Designing an antibody Fv against a Leuconostoc helix-turn-helix regulator

The surface covered by the binder was largely helical, a patch of hydrophobic and charged side chains beside a short loop. It belonged to a helix-turn-helix transcriptional regulator from Leuconostoc, possibly a single domain of it. All structures and binding outcomes here were estimated by computation, and none was measured.

Target sequence: MSENITLDDIATALNASKKTLNPAFKREYKITITQFIRQTKIDTAKELLIASNLTLLEISNLLSFSTASYFVKTFKEITGITPNHFRQHFFDEELHL

Starting Fv: VH: QVQLQESGPGLVKPSETLSLTCTVSGFSVGHRLWHWVRQAPGKGLEWLGVILGFGITDYNTPFTSRLTISVDTSKNQFSLKLSSVTAADTAVYYCARLVYRGEEHWGQGTLVTVSS VL: EIVLTQSPDFQSVTPKEKVTITCRASQSVSDGVHWYQQKPDQSPKLLIKHTSKLESGIPSRFSGSGSGTDFTLTINSLEAEDAATYYCQQISGLSTTFGQGTKLEIK

This is the structural model for those sequences.
């Protein structure tokens, strides 16, 4: 429970209810809270890909994706590339330096 | 351009809580892994724990009952609280970004002495 | 948990000598270890990443090697400024561990 990034977690961090958060959030950020959670999970996934040696399955579980396949799909939708390609591109740059 | 700076009281009484803050500049604290490492005088580096995002943490086993790491995105800071301290907790405390790939960043360290 | 054990704990060395420091992991570390240098009253400084990859700005007299559980940091032709404490490190999941350190002093 405590490791999932959810609407409740964001509301708690911002000290606001879901109902209050969603309308105020959309005015301030011009996206839905659901879209924000997805973006936040993918930004966090990028960090886990470079800062840790966690597997894609472990990252998916840590970020509370329903499946590793859905994590990969979502990551590709938002970033344009697969998580493996993102990690290997950064790793390949180090090898060629 | 990325800088980490530890701050907090340099003297803490036994049985009280040691509290430190790391201020991050040039880099957002959100969505990133942030570490605390300490070093007792004349001793080696000891990893304390890490925080990611809104409360995903991993603590070194000896500290799990006493250590809390937290993030304050509005101030671009992350913090450490270590409860029930003794003289054995006297150390230089470092905040750091330790990455498997990419550039690492360390604060300059701050000495905390536990003494009456 | 992976324990890193360095050898020796301490070594008194003469300038221009070749110095070897070892790091032994309690389990295989497929991605290797990183090596840090720390001088008195300073933050640790990364020298080598992933066993053998020399960081930018680090003199070529430093090199690293090894695999599995056994890793080595080598300083060819030691200089006085190399007097420091050296640490190996590995990253596992979100956590990390450091070796206990090897202190080098100039004779």
């Amino acid at each position: 429970m405590s490791e999932n990034i959810t609407l409740d977690d964001i509301a708690t961090a911002l000290n606001a209810s879901k109902k209050t958060l969603n309308p105020a959030f959309k005015r301030e950020y011009k996206i839905t809270i659901t879209q924000f959670i997805r973006q936040t999970k993918i930004d966090t996934a990028k960090e886990l890909l470079i800062a840790s040696n966690l597997t894609l399955l472990e990252i998916s579980n840590l970020l509370s994706f329903s499946t590793a396949s859905y994590f990969v799909k979502t990551f590709k939708e938002i970033t344009g590339i697969t998580p493996n390609h993102f990690r290997q591109h950064f790793f390949d740059e180090e090898l060629h330096l | 351009q990325v800088q980490l700076q530890e701050s907090g009281p340099g003297l803490v009484k036994p049985s009280e809580t040691l509290s430190l803050t790391c201020t991050v500049s040039g880099f957002s604290v959100g969505h990133r892994l942030w570490h605390w490492v300490r070093q007792a005088p004349g001793k080696g580096l000891e990893w304390l724990g890490v925080i990611l995002g809104f409360g995903i943490t991993d603590y070194n086993t000896p500290f799990t009952s006493r250590l809390t790491i937290s993030v304050d995105t509005s101030k671009n800071q992350f913090s450490l609280k270590l409860s029930s301290v003794t003289a054995a907790d006297t150390a230089v405390y470092y905040c750091a970004r330790l990455v498997y790939r990419g550039e690492e960043h360390w604060g300059q360290g701050t000495l905390v002495t536990v003494s009456s | 948990e992976i324990v890193l054990t360095q050898s020796p704990d301490f070594q008194s060395v003469t300038p221009k000598e070749k110095v070897t420091i070892t790091c032994r992991a309690s389990q295989s570390v497929s991605d290797g270890v990183h090596w840090y240098q720390q001088k008195p009253d300073q933050s640790p400084k990364l020298l080598i990443k992933h066993t053998s990859k020399l960081e930018s700005g680090i003199p070529s007299r430093f090199s690293g090697s090894g695999s599995g559980t056994d890793f080595t940091l080598t300083i060819n032709s030691l200089e006085a400024e190399d007097a420091a404490t050296y640490y190996c490190q590995q990253i596992s999941g979100l956590s990390t561990t450091f070796g206990q350190g090897t202190k080098l002093e100039i004779k």

Numbering ran sequentially along each chain, without an antibody numbering scheme. In the starting model, heavy Arg32 and Leu33 lay against target Glu47, which formed a salt bridge with heavy Arg97. Heavy CDR-H2 covered target Thr40, Thr44 and Leu48, while CDR-H3 and light CDR-L3 met the target from Ile50 to Leu54. Each step was compared with the parent sequence, meaning the best design up to that point.

Step 1 made the swap heavy L33R in CDR-H1, and the predicted interaction lost a great deal of strength against the parent sequence. Leucine had rested on target Glu47 and Ala51, with a backbone hydrogen bond to Glu47. With arginine, no reliable complex emerged. The site probably lacked room for a long, charged side chain, despite the nearby acid.

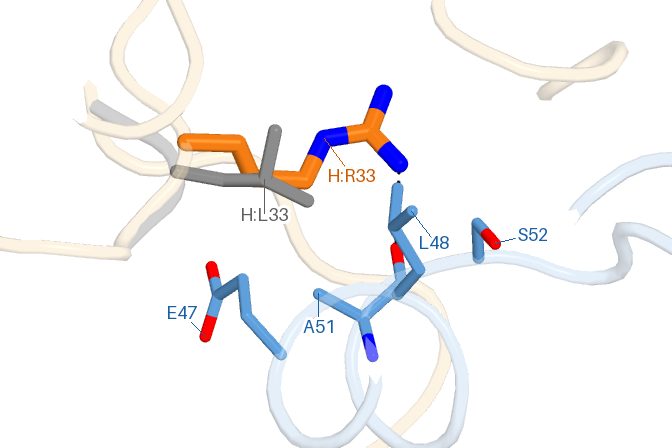
Heavy L33R is shown with the old side chain gray, the new one orange, and target Glu47, Leu48, Ala51 and Ser52 blue. Here and below, any dashes link polar atoms that lie close in one sampled model; the text goes by what most predictions agree on, which may be fewer bonds.

In step 2 the binder underwent heavy R32G, and its complex was predicted to form less readily. Arginine had leaned on target Glu47, whereas glycine hardly reached it, and the binder shifted. Lost packing or a looser backbone may have been costly in this sequence context.

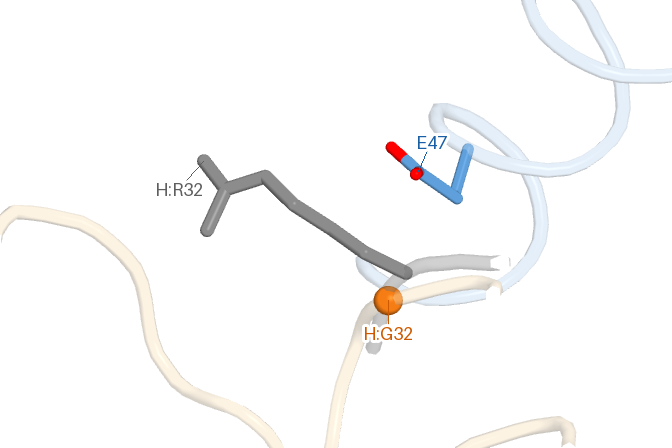
Heavy R32G is shown beside target Glu47.

Step 3 combined heavy R32Q, L33I and R101E, and the prediction was simple: far worse binding. The old residues had contacted target Glu47, Ile50, Ala51, Arg87 and Phe90, but the variant could not be placed with confidence. Losing positive charge near an acidic surface was a plausible cause, though no swap was isolated.

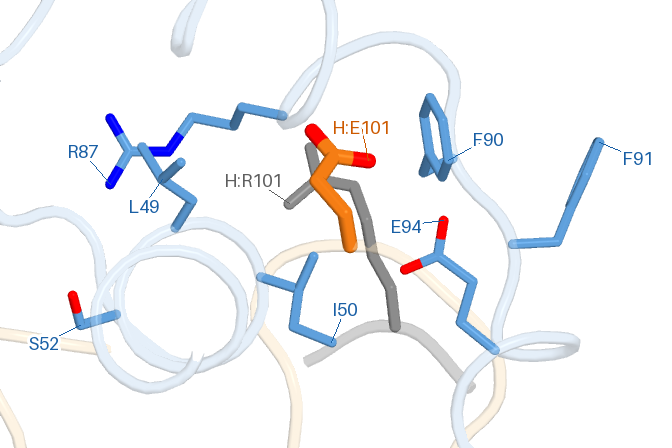
Heavy R101E is shown with target Ile50, Arg87, Phe90 and Glu94.

With heavy R101Y, light K49Q and light G93N included in step 4, the binder was expected to underperform the parent sequence. The tyrosine kept the backbone bond to target Ile50 and added Phe91, the asparagine added target Leu54, and the framework glutamine made no lasting contact. However, the binder shifted and heavy Val99 left target Ala51, which perhaps outweighed the gains.

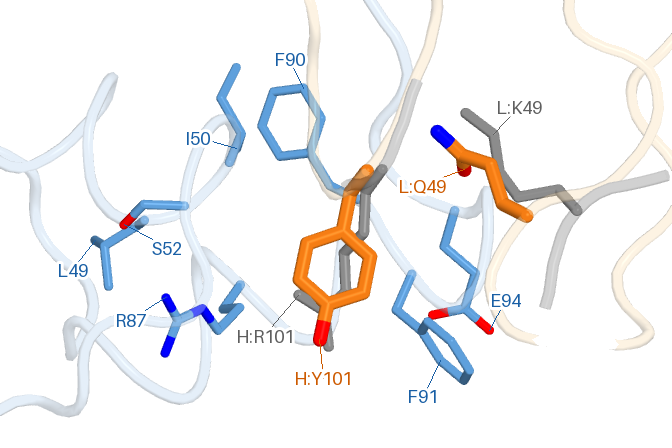
Heavy R101Y and light K49Q are shown with target Ile50, Phe90, Phe91 and Glu94.

Next to the parent sequence, the heavy G102L variant of step 5 was predicted to bind about equally well. Glycine had only grazed target Phe90, while leucine settled against both Phe90 and Ile50. The binder moved, and heavy Tyr100 lost its backbone bond to target Ile50, possibly cancelling the hydrophobic gain.

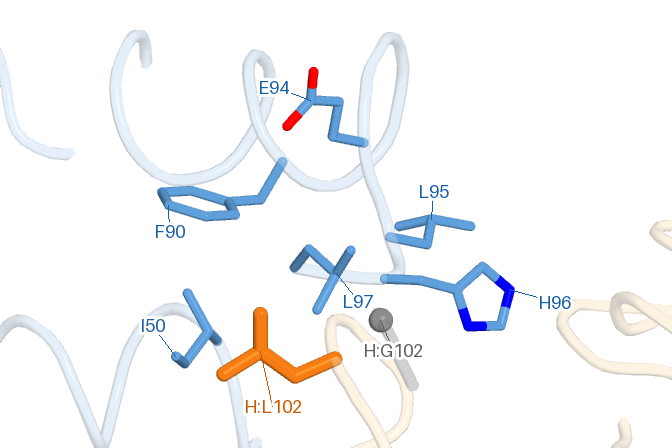
Heavy G102L is shown near target Ile50, Phe90 and Glu94.

Step 6 joined heavy R101Y and G102L with light I91L, and the modelled interaction roughly kept its strength. The tyrosine traded target Arg87 and Phe90 for packing against Ile50 and Phe91. Heavy Leu102 covered target Phe90, and light Leu91 met target Ser52 and Asn53. Target Glu94 gained a salt bridge to light Lys49 but also neared light Glu55, so attraction and repulsion may have balanced.

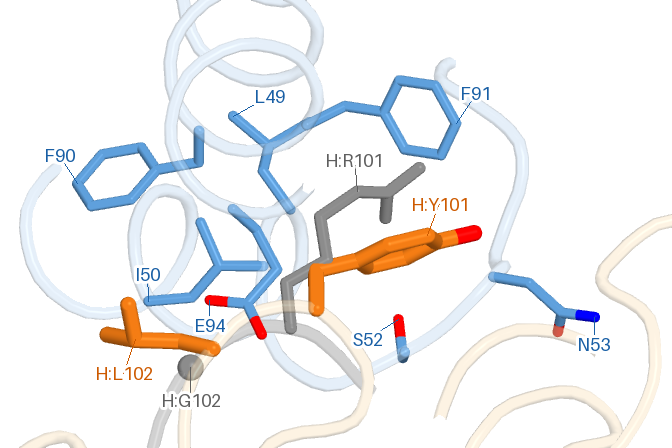
Heavy R101Y and G102L are shown with target Ile50, Phe90 and Phe91.

After heavy L52Q, heavy R101E and light G93L in step 7, the complex was predicted to form far less readily. Heavy Leu52 had covered target Thr44 and Leu48, and the other two positions had made backbone bonds to target Ile50 and Asn53. No dependable arrangement was found. As in step 3, R101E was a suspect, but so was putting a polar glutamine on a hydrophobic patch.

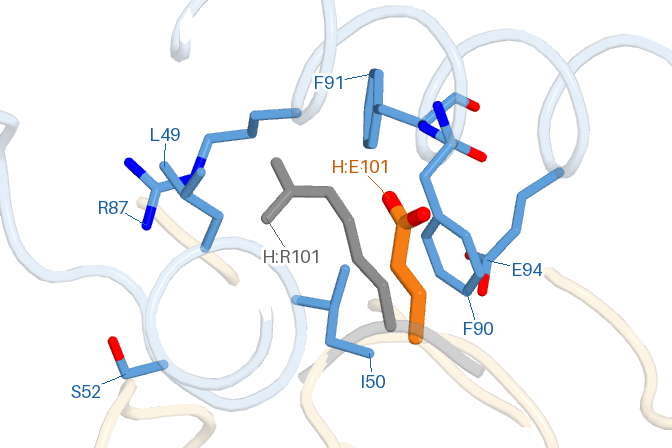
Heavy R101E, laid onto the earlier design's pose, is shown with target Ile50, Arg87 and Phe90.

For heavy G53R in CDR-H2, step 8, the computed verdict was better binding. Glycine had made no persistent contact, and arginine only brushed target Ala13. Elsewhere, heavy Phe27 gained target Asp92 and heavy Arg101 lost target Phe90. These contacts did not clearly explain the improvement. This variant replaced the starting design as the parent sequence.

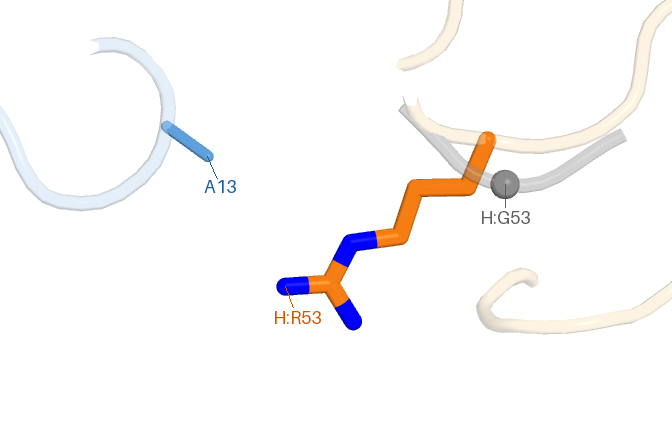
Heavy G53R is shown beside target Ala13.

Carrying heavy R97S, heavy L98W and light S92R in step 9, the binder was expected to fall short of the new parent sequence. Serine gave up the salt bridges from heavy Arg97 to target Glu47 and Asp92. The tryptophan and the new arginine, like their predecessors, scarcely met the target, so the lost charge pairing seemed the likeliest cause.

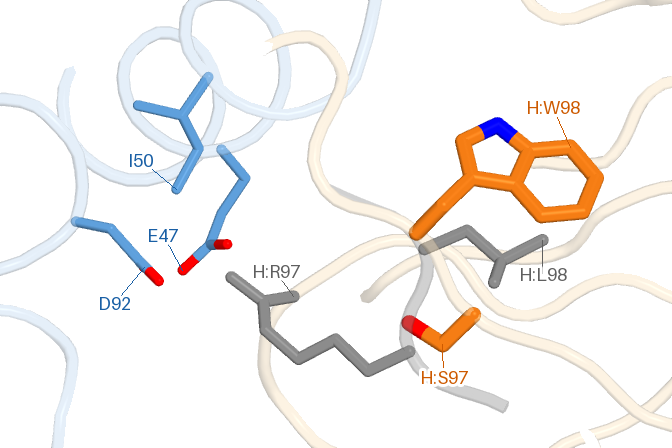
Heavy R97S and L98W are shown with target Glu47, Ile50 and Asp92.

Compared with the parent sequence, the heavy F54S variant of step 10 was predicted to bind worse. The CDR-H2 phenylalanine had spanned target Ile5, Asp9, Ala13 and Thr40, whereas serine reached only Ile5. A small polar group apparently could not replace the broad ring.

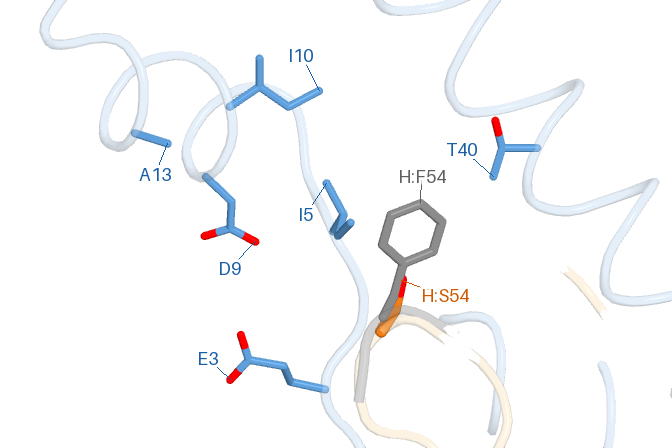
Heavy F54S is shown with target Ile5, Asp9, Ala13 and Thr40.

Step 11 made heavy R32H, and the predicted interaction lost strength. Histidine stayed against target Glu47, added a backbone bond to it and reached target Leu95. Meanwhile heavy Phe27, Val99 and Arg101 lost their packing against target Asp92, Ala51 and Ile50, respectively, which may have cost more than was gained.

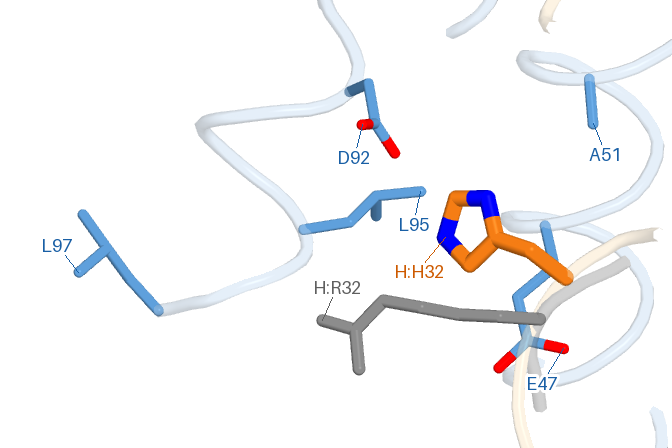
Heavy R32H is shown with target Glu47, Asp92 and Leu95.

When the binder underwent heavy F27D, L52G and R97I in step 12, its complex was predicted to form much less readily. Aspartate lost the ring's contact with target Asp92, glycine left target Thr44 and Leu48, and isoleucine could make no salt bridges. The binder adopted a different orientation, presumably because several anchors went at once.

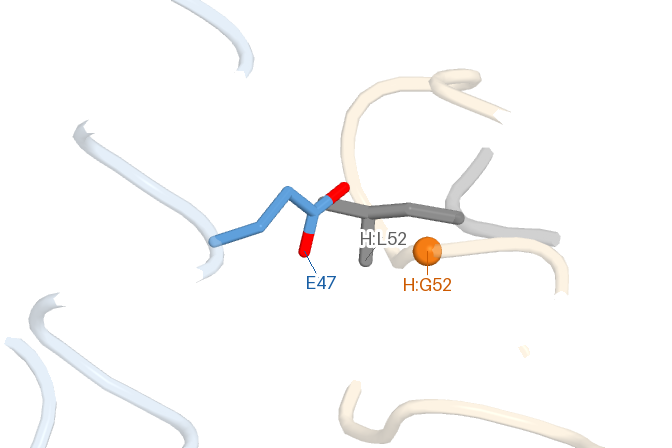
Heavy L52G is shown near target Glu47, with the old binder laid onto the new pose.

Step 13 tried heavy V99R in CDR-H3, and the prediction came down to about the same binding. Arginine kept valine's contact with target Ala51 and formed salt bridges to target Glu47, Asp92 and Glu94. However, heavy Arg97 and Phe27 lost target Asp92, and heavy Phe54 lost target Thr40, suggesting an even trade. The swap was not kept at this step.

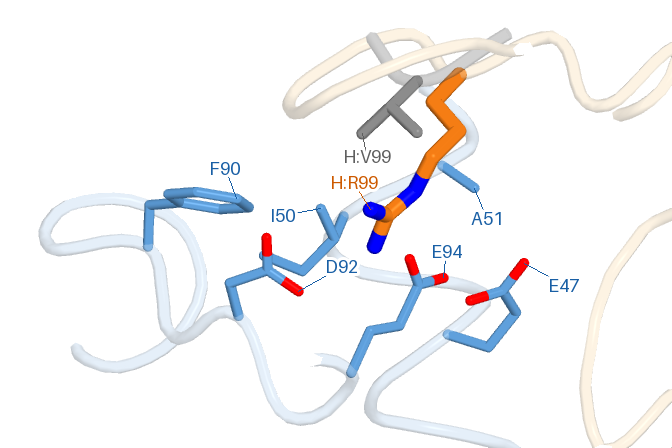
Heavy V99R is shown with target Glu47, Ala51, Asp92 and Glu94.

With heavy R32K, heavy R97T and light G93K included in step 14, the binder was expected to trail the parent sequence. Heavy Lys32 exchanged packing for a backbone bond to target Glu47, and light Lys93 gained a salt bridge to target Glu58. Threonine lost the bridges to target Glu47 and Asp92, for which the new pairing apparently did not compensate.

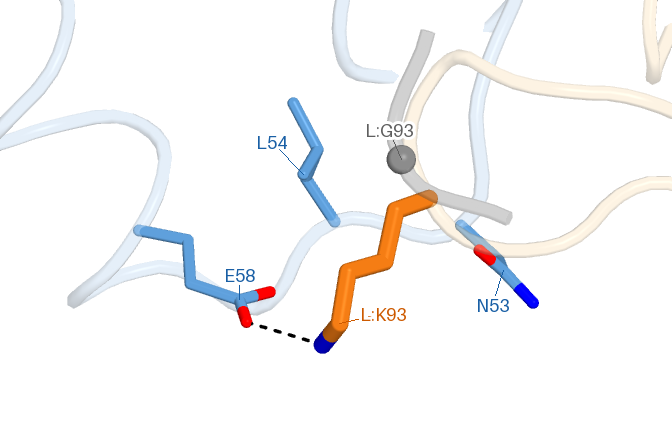
Light G93K is shown with target Asn53, Leu54 and Glu58.

Step 15 combined heavy R32G, V99R and Y100L, and next to the parent sequence this variant was predicted to bind better. Glycine nearly let go of target Glu47, while heavy Arg99 formed a salt bridge to it. Leucine kept tyrosine's contacts with target Ser52 and Asn53 and, in a shifted pose, made a backbone bond to Ala51. Moving an arginine from heavy position 32 to 99 may have suited the acid, but Y100L was never tested alone, so no single swap earned the credit. All three were kept.

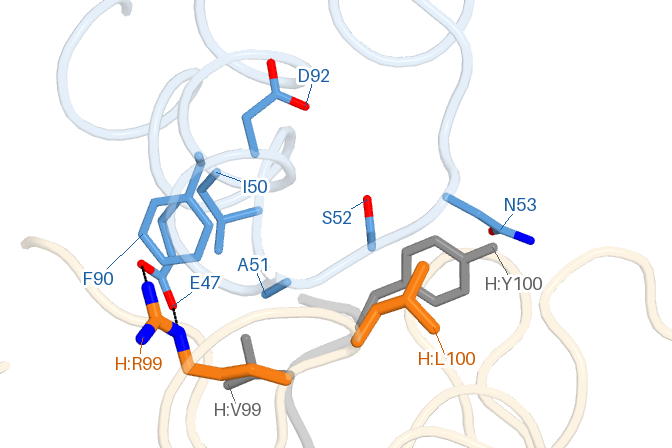
Heavy Y100L and V99R are shown with target Glu47, Ala51, Ser52 and Asn53.

The best design overall carried heavy R32G, G53R, V99R and Y100L. It was predicted to bind far better than the start, with moderate confidence in its modelled interface.

Final Fv: VH: QVQLQESGPGLVKPSETLSLTCTVSGFSVGHGLWHWVRQAPGKGLEWLGVILRFGITDYNTPFTSRLTISVDTSKNQFSLKLSSVTAADTAVYYCARLRLRGEEHWGQGTLVTVSS VL: EIVLTQSPDFQSVTPKEKVTITCRASQSVSDGVHWYQQKPDQSPKLLIKHTSKLESGIPSRFSGSGSGTDFTLTINSLEAEDAATYYCQQISGLSTTFGQGTKLEIK

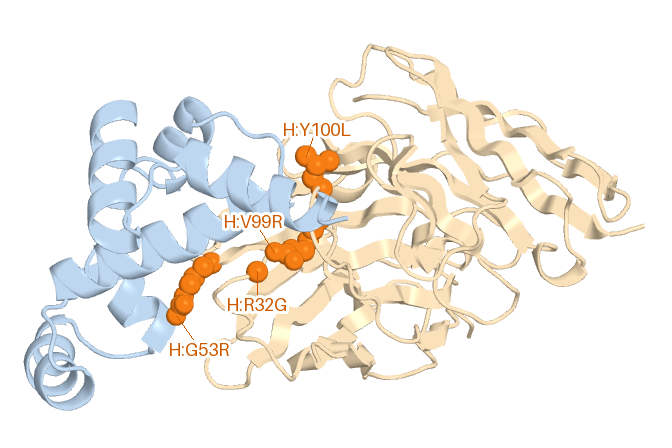
The final complex is shown with the target pale blue, the binder pale orange and the side chains changed from the start as orange spheres.

Taken together, the predictions favored positive charge at target Glu47, supplied by heavy Arg97 and Arg99. Around it they favored hydrophobic side chains: heavy Leu33 and Leu52 against target Leu48, and the ring of heavy Phe54 against target Ile5 and Thr40. Backbone hydrogen bonds from heavy Leu100, heavy Arg101 and light Gly93 held target Ala51, Ile50 and Asn53, respectively. Arginine was also preferred to glycine at heavy position 53.

The predictions disfavored arginine at heavy 33, serine at heavy 54, and glycine or histidine as lone swaps at heavy 32. Variants that replaced heavy Leu52 or Arg97, or put glutamate at heavy 101, always fared worse, although those swaps came only in combinations. Extra contacts often brought no predicted benefit when existing ones were lost, and swaps that did not help alone could still belong to a favored combination.